# Effect of single mutations on a nanobody against a truncated resolvase

## Sequences and binding site

The target is a truncated resolvase from Staphylococcaceae, possibly one domain of the full protein. Resolvases are recombinases that cut and rejoin DNA at specific sites. The binder is a nanobody of 112 residues. Both chains are numbered sequentially from their first residue, so antibody numbering schemes do not apply.

Target sequence: MAKIGYARVSTQDQSLDGQIDTLEEYGCERIFSEKASGRKTKRTELDKCLDYLREGDILVVYKLDRLGRTTKQLIELSQWLDENSIDLHIIDMNVSTKDAMGKMFFTVLLQS

Starting binder sequence: EVQLVESGGGLVQAGGSLRLSCVASGIESISYIMAWYRQPPGNERDWVATIVGSRPGYADSVKGRFTVSRDNAKNTLYLQMNSLEPEDTATYYCWDFDYDIWGQGTLVTVSS

This is the structural model for those sequences.
């Protein structure tokens, strides 16, 4: 069971350092980070992060919107994570899909 | 323009097999995250499978019978459907995560 962090900011003047510090304080042993761009690349840091994750790992993000920009994208990722036995933890909400209460809370958030 | 085109649908008897293809055009490569959905007649679109890189996740209703795969060199996503049941009758759509686009669909009809 490894805690794997993912951090993202816009191309504007937001600092990745704050997110990285928070992920390190949470205990992430590997952190993937990127600034969002207007042009798609072949493999994003998110893609590399997802490829790194293994069954039993925990994907940790500061906020849910770091994983995608639309509800469809968030639902898609959460379904895939669940089917591959990878837990998701969202720091700012203190929600983890590791337990039944966290899964229920997360499901309600995606539906709203 | 970016387009997804599904093919391989048709009429098949229960217990049979079909292989669906989804070919992308207008892009250098399909997204790292791709999915299949299906819409049964008169119903909403249901999730079938997602592939992240080469690692899939499946809906419970198709697990063990369907296999999603990709060929990045051909910008193509595949769905191998085995042991088909009448309840698998639907229009099948592929979906690209990064572009958030659907194909036009390919009809699969499974007769008993």
């Amino acid at each position: 069971m490894a805690k794997i962090g993912y951090a993202r900011v816009s191309t504007q003047d937001q600092s990745l350092d704050g997110q990285i510090d928070t992920l390190e304080e949470y205990g992430c042993e590997r952190i993937f980070s990127e600034k969002a761009s207007g042009r798609k690349t072949k493999r994003t840091e998110l893609d590399k992060c997802l490829d790194y994750l293994r069954e039993g790992d925990i994907l940790v993000v500061y906020k849910l919107d770091r994983l995608g920009r639309t509800t469809k994208q968030l639902i898609e990722l959460s379904q895939w994570l669940d089917e591959n036995s990878i837990d998701l933890h969202i720091i700012d909400m203190n929600v983890s899909t590791k337990d039944a209460m966290g899964k229920m809370f997360f499901t309600v958030l995606l539906q709203s | 323009e970016v387009q997804l085109v599904e093919s391989g649908g048709g009429l098949v008897q229960a217990g049979g097999s079909l292989r669906l293809s989804c070919v992308a055009s207008g892009i250098e490569s399909i997204s790292y995250i791709m999915a299949w959905y299906r819409q049964p007649p008169g119903n909403e679109r249901d999730w079938v499978a997602t592939i992240v890189g080469s690692r899939p996740g499946y809906a419970d209703s198709v697990k063990g019978r369907f296999t999603v795969s990709r060929d990045n060199a051909k910008n193509t996503l595949y769905l191998q459907m085995n042991s088909l049941e009448p309840e698998d009758t639907a229009t099948y759509y592929c979906w690209d995560f990064d572009y958030d686009i659907w194909g036009q669909g390919t009809l699969v009809t499974v007769s008993s």

All structures and binding changes described here are computed by a model; none has been measured.

The modelled site lies mostly on target helices, with loops at its edges. Leucines L46, L50, L67 and L77 and the aromatic W80 offer greasy surface. Around them sit acidic residues (D47, D51, E76, E83) and basic ones (K40, R43, R54, K72). The starting nanobody meets this mixed surface with all three CDR loops and part of its framework. Y32 and I33 in CDR1 cover D47, D51 and L50, and CDR2 runs along L50, W80 and N84. In CDR3, W95 and F97 lie against K72, Q73, E76 and L77, while D98 forms a salt bridge with K40. Framework residue K63 pairs with E83.

Each round below tests one mutation on the best design so far.

## Round 1: V52W

Basically, V to W at position 52 is predicted to push binding downward. V52 sits in CDR2, where its small greasy side chain nestles between L50 and W80 of the target. The model cannot place the tryptophan variant with confidence, so its new contacts are unknown. A likely reason for the drop is size: tryptophan is far bulkier than valine and may not fit the space between those two residues. The starting design remains the best design so far.

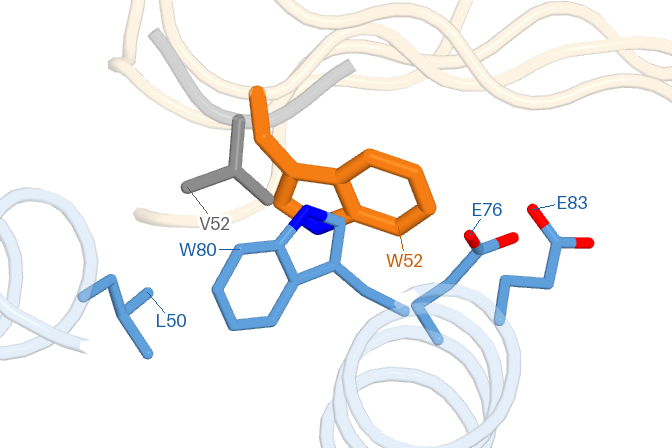
Close-up of V52W, with the old side chain in gray, the new one in orange and target residues L50, E76, W80 and E83 in blue. Each close-up shows one of several predicted models, with close polar atoms joined by dashes; the text counts only contacts that most of the models share.

## Round 2: Y32W

The interaction made by the Y32W variant is predicted to gain a large amount of strength over the best design so far. Y32, in CDR1, lies against D47 and D51 of the target and hydrogen-bonds to D51. Tryptophan at position 32 keeps all of this and also reaches the side chain of R43. The gain plausibly comes from the larger aromatic surface, which covers more of the target without giving up the polar contact. The mutation is carried forward, and W32 is part of every design that follows.

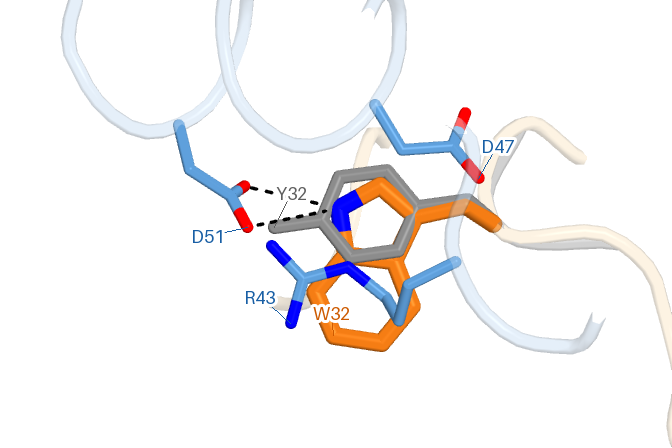
Close-up of Y32W, with target residues R43, D47 and D51.

## Round 3: P56N

The effect of P to N at position 56 on target engagement is predicted to be a large reduction relative to the best design so far. P56 is in CDR2, and its backbone, not its side chain, hydrogen-bonds to N84 of the target. The asparagine variant has no reliable modelled placement, so the fate of that bond cannot be read. Proline is the more rigid residue, and losing that rigidity may unsettle the loop, though the contacts cannot confirm it. P56 stays.

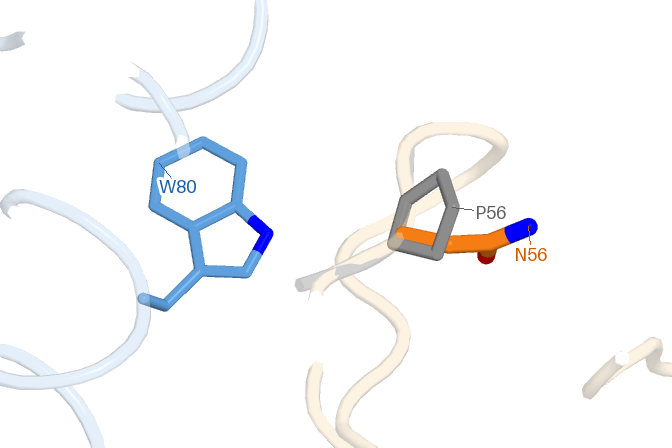
Close-up of P56N, with target residue W80.

## Round 4: D98N

Once the D98N variant is considered, binding of the nanobody to the target is expected to decrease relative to the best design so far. D98, in CDR3, forms a salt bridge with K40 of the target, and its backbone hydrogen-bonds to R69. Asparagine keeps the backbone bond but rests on T41 instead of K40. Nearby, W32 loses its contact with R43, and Y99 of the binder loses its contact with K40. The simplest inference is that neutral asparagine cannot replace the charge pairing with lysine. D98 is retained.

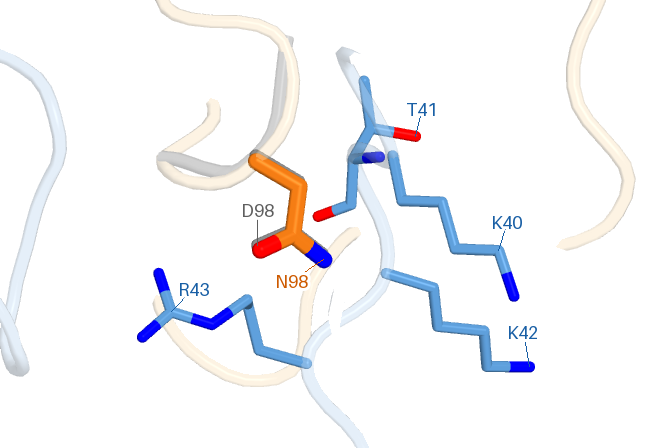
Close-up of D98N, with target residues K40, T41, K42 and R43.

## Round 5: R55Y

After R to Y at position 55, the nanobody is predicted to hold on to the target much more loosely than the best design so far does. R55 is a busy CDR2 residue. Its side chain hydrogen-bonds to the target backbone at L50, D51 and L53 and lies against W80, while its own backbone hydrogen-bonds to W80. All this outweighs, it seems, the nearby like charge of R54. The model finds no trustworthy placement for the tyrosine variant. Tyrosine lacks arginine's charge and flexible length, which probably matter here. R55 stays.

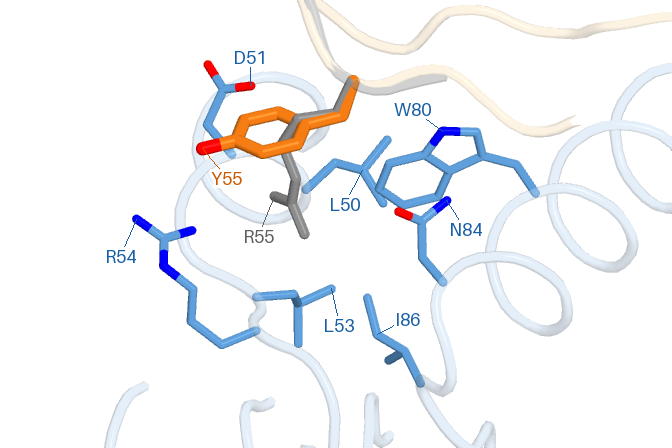
Close-up of R55Y, the variant laid onto the earlier design's pose, with target residues L50, D51, L53, R54, W80, N84 and I86.

## Round 6: S31V

Basically, S to V at position 31 is predicted to push binding sharply downward. S31 is in CDR1, at the edge of the interface, and makes only slight contact with K40 of the target. The model gives no dependable placement for the valine variant. So small a contact does not explain so large a loss. Valine does replace a polar side chain with a greasy one beside a charged lysine, which is a poor match, but that is at most part of the answer. S31 is kept.

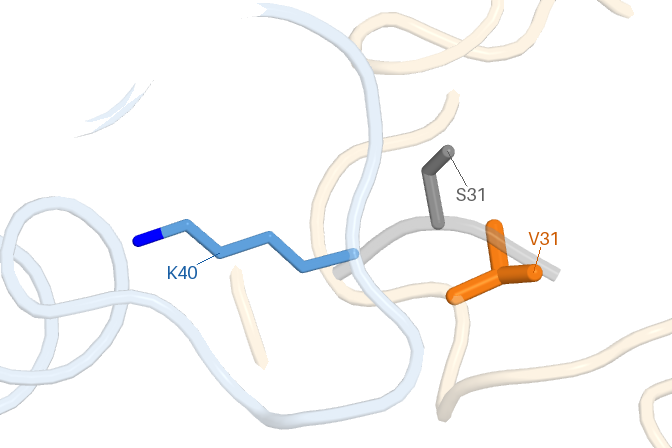
Close-up of S31V, with target residue K40.

## Round 7: F97Y

The interaction made by the F97Y variant is predicted to keep the strength of the best design so far. F97, in CDR3, lays its ring against Q73 and L77 of the target, and its backbone hydrogen-bonds to Q73. Tyrosine preserves all of these contacts and adds a side-chain hydrogen bond to the backbone of L67. The extra bond brings no predicted gain, perhaps because the added hydroxyl also has to give up water to make it. With no improvement to carry forward, phenylalanine remains.

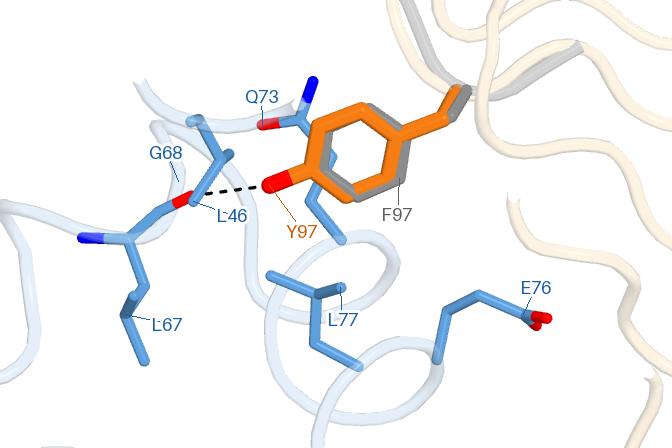
Close-up of F97Y, with target residues L46, L67, G68, Q73, E76 and L77.

## Round 8: R55N

The effect of R to N at position 55 on target engagement is predicted to be a large reduction relative to the best design so far. The position is the one tested with tyrosine, and the contacts at stake are the same: side-chain hydrogen bonds to the backbone of L50, D51 and L53, and packing on W80. Asparagine is polar but short and uncharged, and again the model settles on no confident placement. Polarity alone does not appear to be enough; like tyrosine, asparagine lacks arginine's charge and flexible length. R55 is retained.

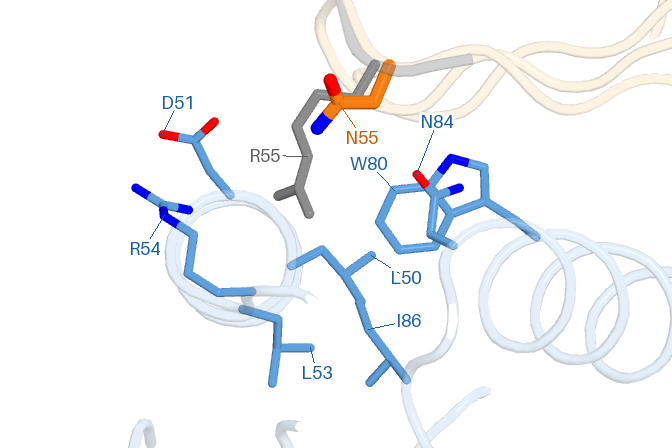
Close-up of R55N, with target residues L50, D51, L53, R54, W80, N84 and I86.

## Round 9: Y58R

Once the Y58R variant is considered, binding of the nanobody to the target is expected to increase relative to the best design so far. Y58 lies in CDR2 and touches E83 of the target only lightly, and R58 does no more in the modelled pose. The listed contacts therefore do not account for the gain. One plausible contribution is charge, since a positive arginine near a negative glutamate should be favorable even without a close contact. The mutation is carried forward, so the best design so far now has W32 and R58.

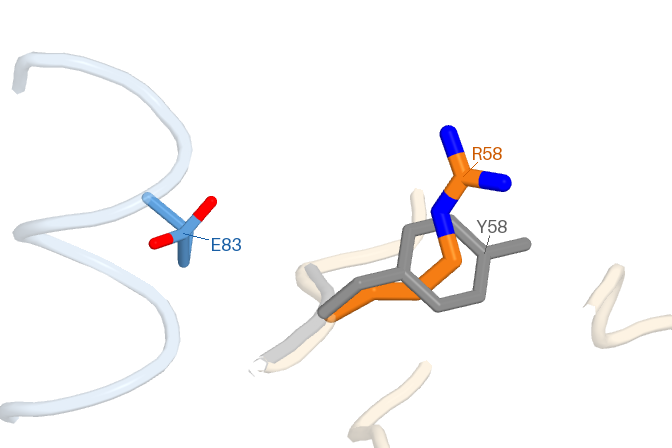
Close-up of Y58R, with target residue E83.

## Round 10: G57R

After G to R at position 57, the nanobody is predicted to hold on to the target much more loosely than the best design so far does. G57, in CDR2, only grazes W80, E83 and N84. Arginine gains a hydrogen bond to Q79 and packs on Q79 and E83. Meanwhile, W47 of the binder loses its packing on those same two residues, and T50 loses its packing on E76. The new side chain seems to be too large for the spot, displacing contacts that were already there. G57 stays.

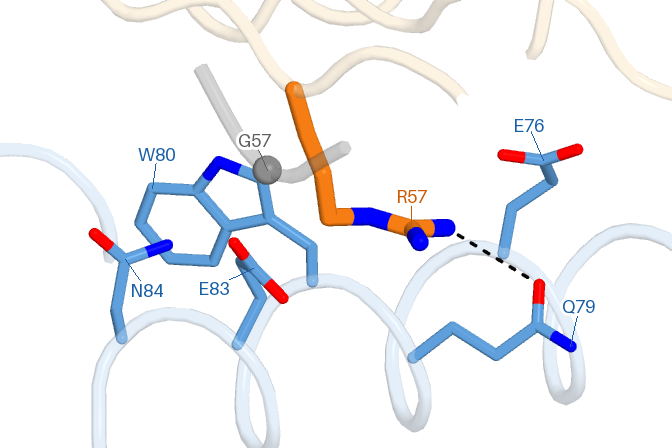
Close-up of G57R, with target residues E76, Q79, W80, E83 and N84.

## Round 11: F97T

Basically, F to T at position 97 is predicted to push binding sharply downward. In the current design F97 covers L46, Q73 and L77 of the target and keeps its backbone hydrogen bond to Q73. Threonine touches only E76. The rest of the interface rearranges: D100 of the binder gains a salt bridge with K72 and D98 a hydrogen bond to Q73, but I33 loses L50 and Y37 loses its hydrogen bond to K72. The loss of a broad aromatic ring over the leucines is the likeliest reason. F97 is kept.

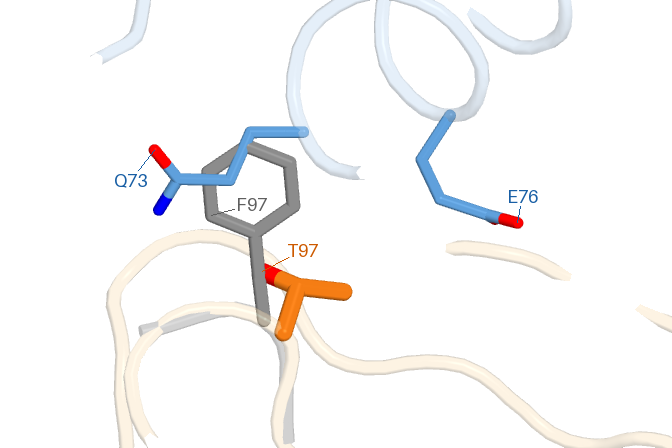
Close-up of F97T, the old binder laid onto the new pose, with target residues Q73 and E76.

## Round 12: T50S

The interaction made by the T50S variant is predicted to lose strength against the best design so far. T50 is in CDR2, where it hydrogen-bonds to E76 of the target and packs on E76 and W80. Serine keeps the hydrogen bond but loses the packing. The two side chains differ by a single methyl group, so that small greasy contact is probably what is missed. T50 remains.

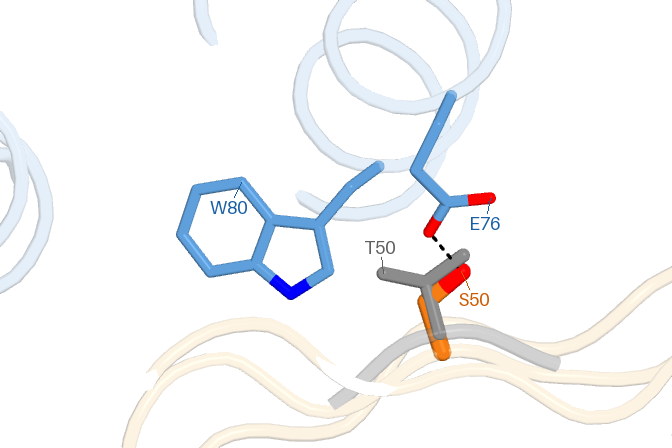
Close-up of T50S, with target residues E76 and W80.

## Round 13: G57A

The effect of G to A at position 57 on target engagement is predicted to be comparable to the best design so far. Alanine adds one methyl group, which turns the light touch of G57 into packing on W80 and E83. Elsewhere, F97 loses its contact with L46, and D98 is no longer uncomfortably close to D47. These small changes may roughly cancel. Unlike arginine, alanine is small enough to be tolerated here, but it offers no gain, so glycine stays.

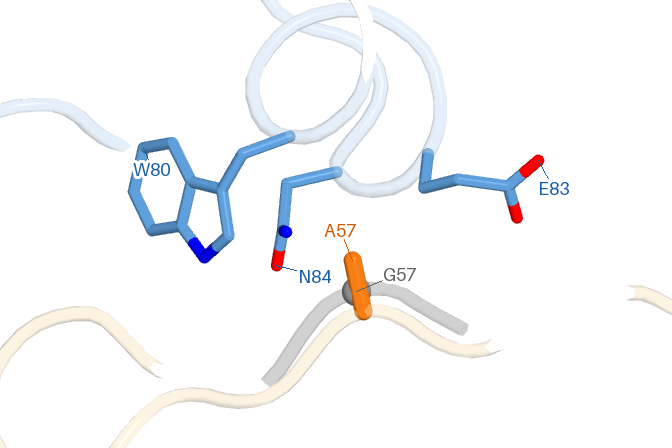
Close-up of G57A, with target residues W80, E83 and N84.

## Round 14: W95H

Once the W95H variant is considered, binding of the nanobody to the target is expected to increase relative to the best design so far. W95, in CDR3, packs on K72, Q73 and E76 of the target. Histidine gives up the first two but packs on E76 and hydrogen-bonds to it. Around it, I33 gains L77 and A35 gains E76, while T50 loses its hydrogen bond to E76 and W47 its contact with E83. A smaller, polar ring may simply suit acidic E76 better. The mutation is carried forward, joining W32 and R58.

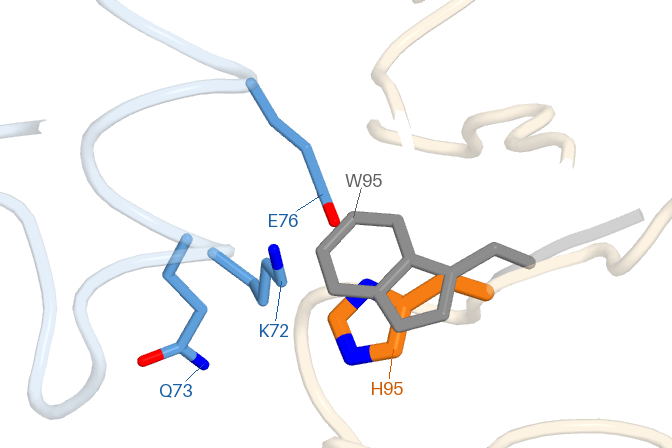
Close-up of W95H, with target residues K72, Q73 and E76.

## Round 15: D98N

After D to N at position 98, now tried in the updated design, the nanobody is predicted to hold on to the target about as tightly as the best design so far does. The setting has changed since this mutation was first tested. D98 no longer pairs with K40 and instead sits near D47, a like charge. Asparagine removes that repulsion and packs on T41. With no salt bridge left to lose, neutralizing the position plausibly costs little. D98 is kept, as nothing is gained.

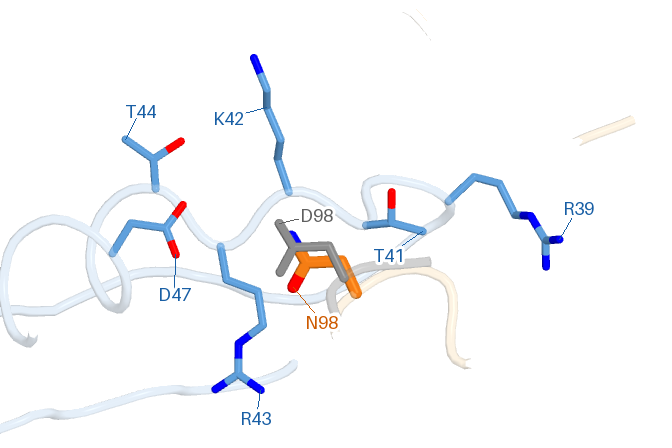
Close-up of D98N in the updated design, with target residues R39, T41, K42, R43, T44 and D47.

## Round 16: I33W

Basically, I to W at position 33 is predicted to push binding sharply downward. I33, in CDR1, packs on L50 and L77 of the target. Tryptophan touches more, adding L46 and E76 along with a hydrogen bond to E76, and R58 gains a salt bridge with E83. Yet A35 loses E76, and Y37 loses both its packing on K72 and its hydrogen bond to the K72 backbone. The larger ring probably crowds its neighbors, at a cost that its own contacts do not repay. I33 stays.

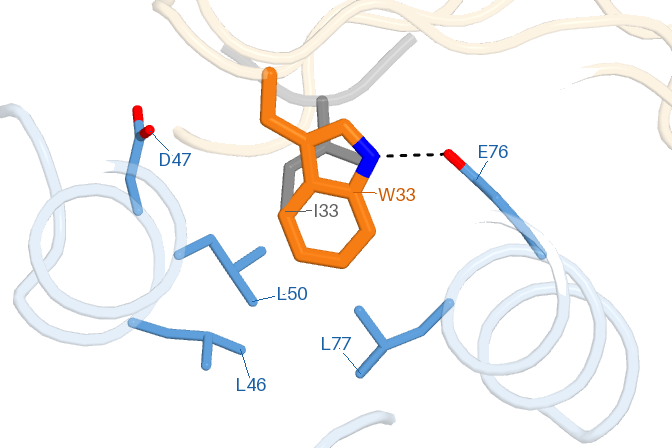
Close-up of I33W, with target residues L46, D47, L50, E76 and L77.

## The overall best design

The overall best design carries three mutations, Y32W, Y58R and W95H, and is predicted to bind far better than the starting nanobody.

Best binder sequence: EVQLVESGGGLVQAGGSLRLSCVASGIESISWIMAWYRQPPGNERDWVATIVGSRPGRADSVKGRFTVSRDNAKNTLYLQMNSLEPEDTATYYCHDFDYDIWGQGTLVTVSS

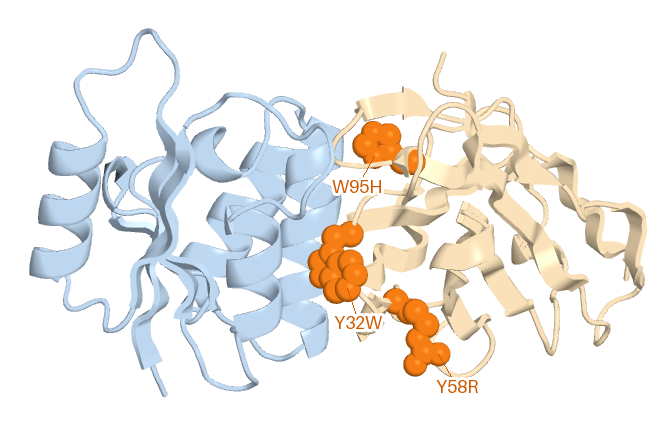
The whole complex, with the target in pale blue, the binder in pale orange and the side chains that differ from the start as orange spheres.

## What this target wants from a binder

The predictions favor a broad aromatic side chain at position 32, where tryptophan spans R43, D47 and D51 of the target. They also favor an aromatic ring at position 97, over L46, Q73 and L77: tyrosine matches phenylalanine there, but threonine does not. Position 33 calls for a mid-sized greasy residue against L50 and L77, and position 52 for a compact one between L50 and W80.

Arginine at position 55 looks hard to replace, since both substitutes fare much worse. Threonine at position 50 serves E76 and W80 with both a hydrogen bond and a methyl group. Close to the acidic residues, histidine at 95 is preferred to tryptophan, and arginine at 58 to tyrosine, although the contacts leave the second preference largely unexplained.

The main thing to avoid is bulk where the fit is already close: tryptophan at 33 or 52, or arginine at 57, where only glycine and alanine hold up. P56 and S31 are also best left alone, though the reasons are less clear. At position 98 the value of a negative charge depends on whether K40 is within reach. More contacts do not guarantee a better prediction, so a new side chain should be judged by what its neighbors lose as well as by what it gains.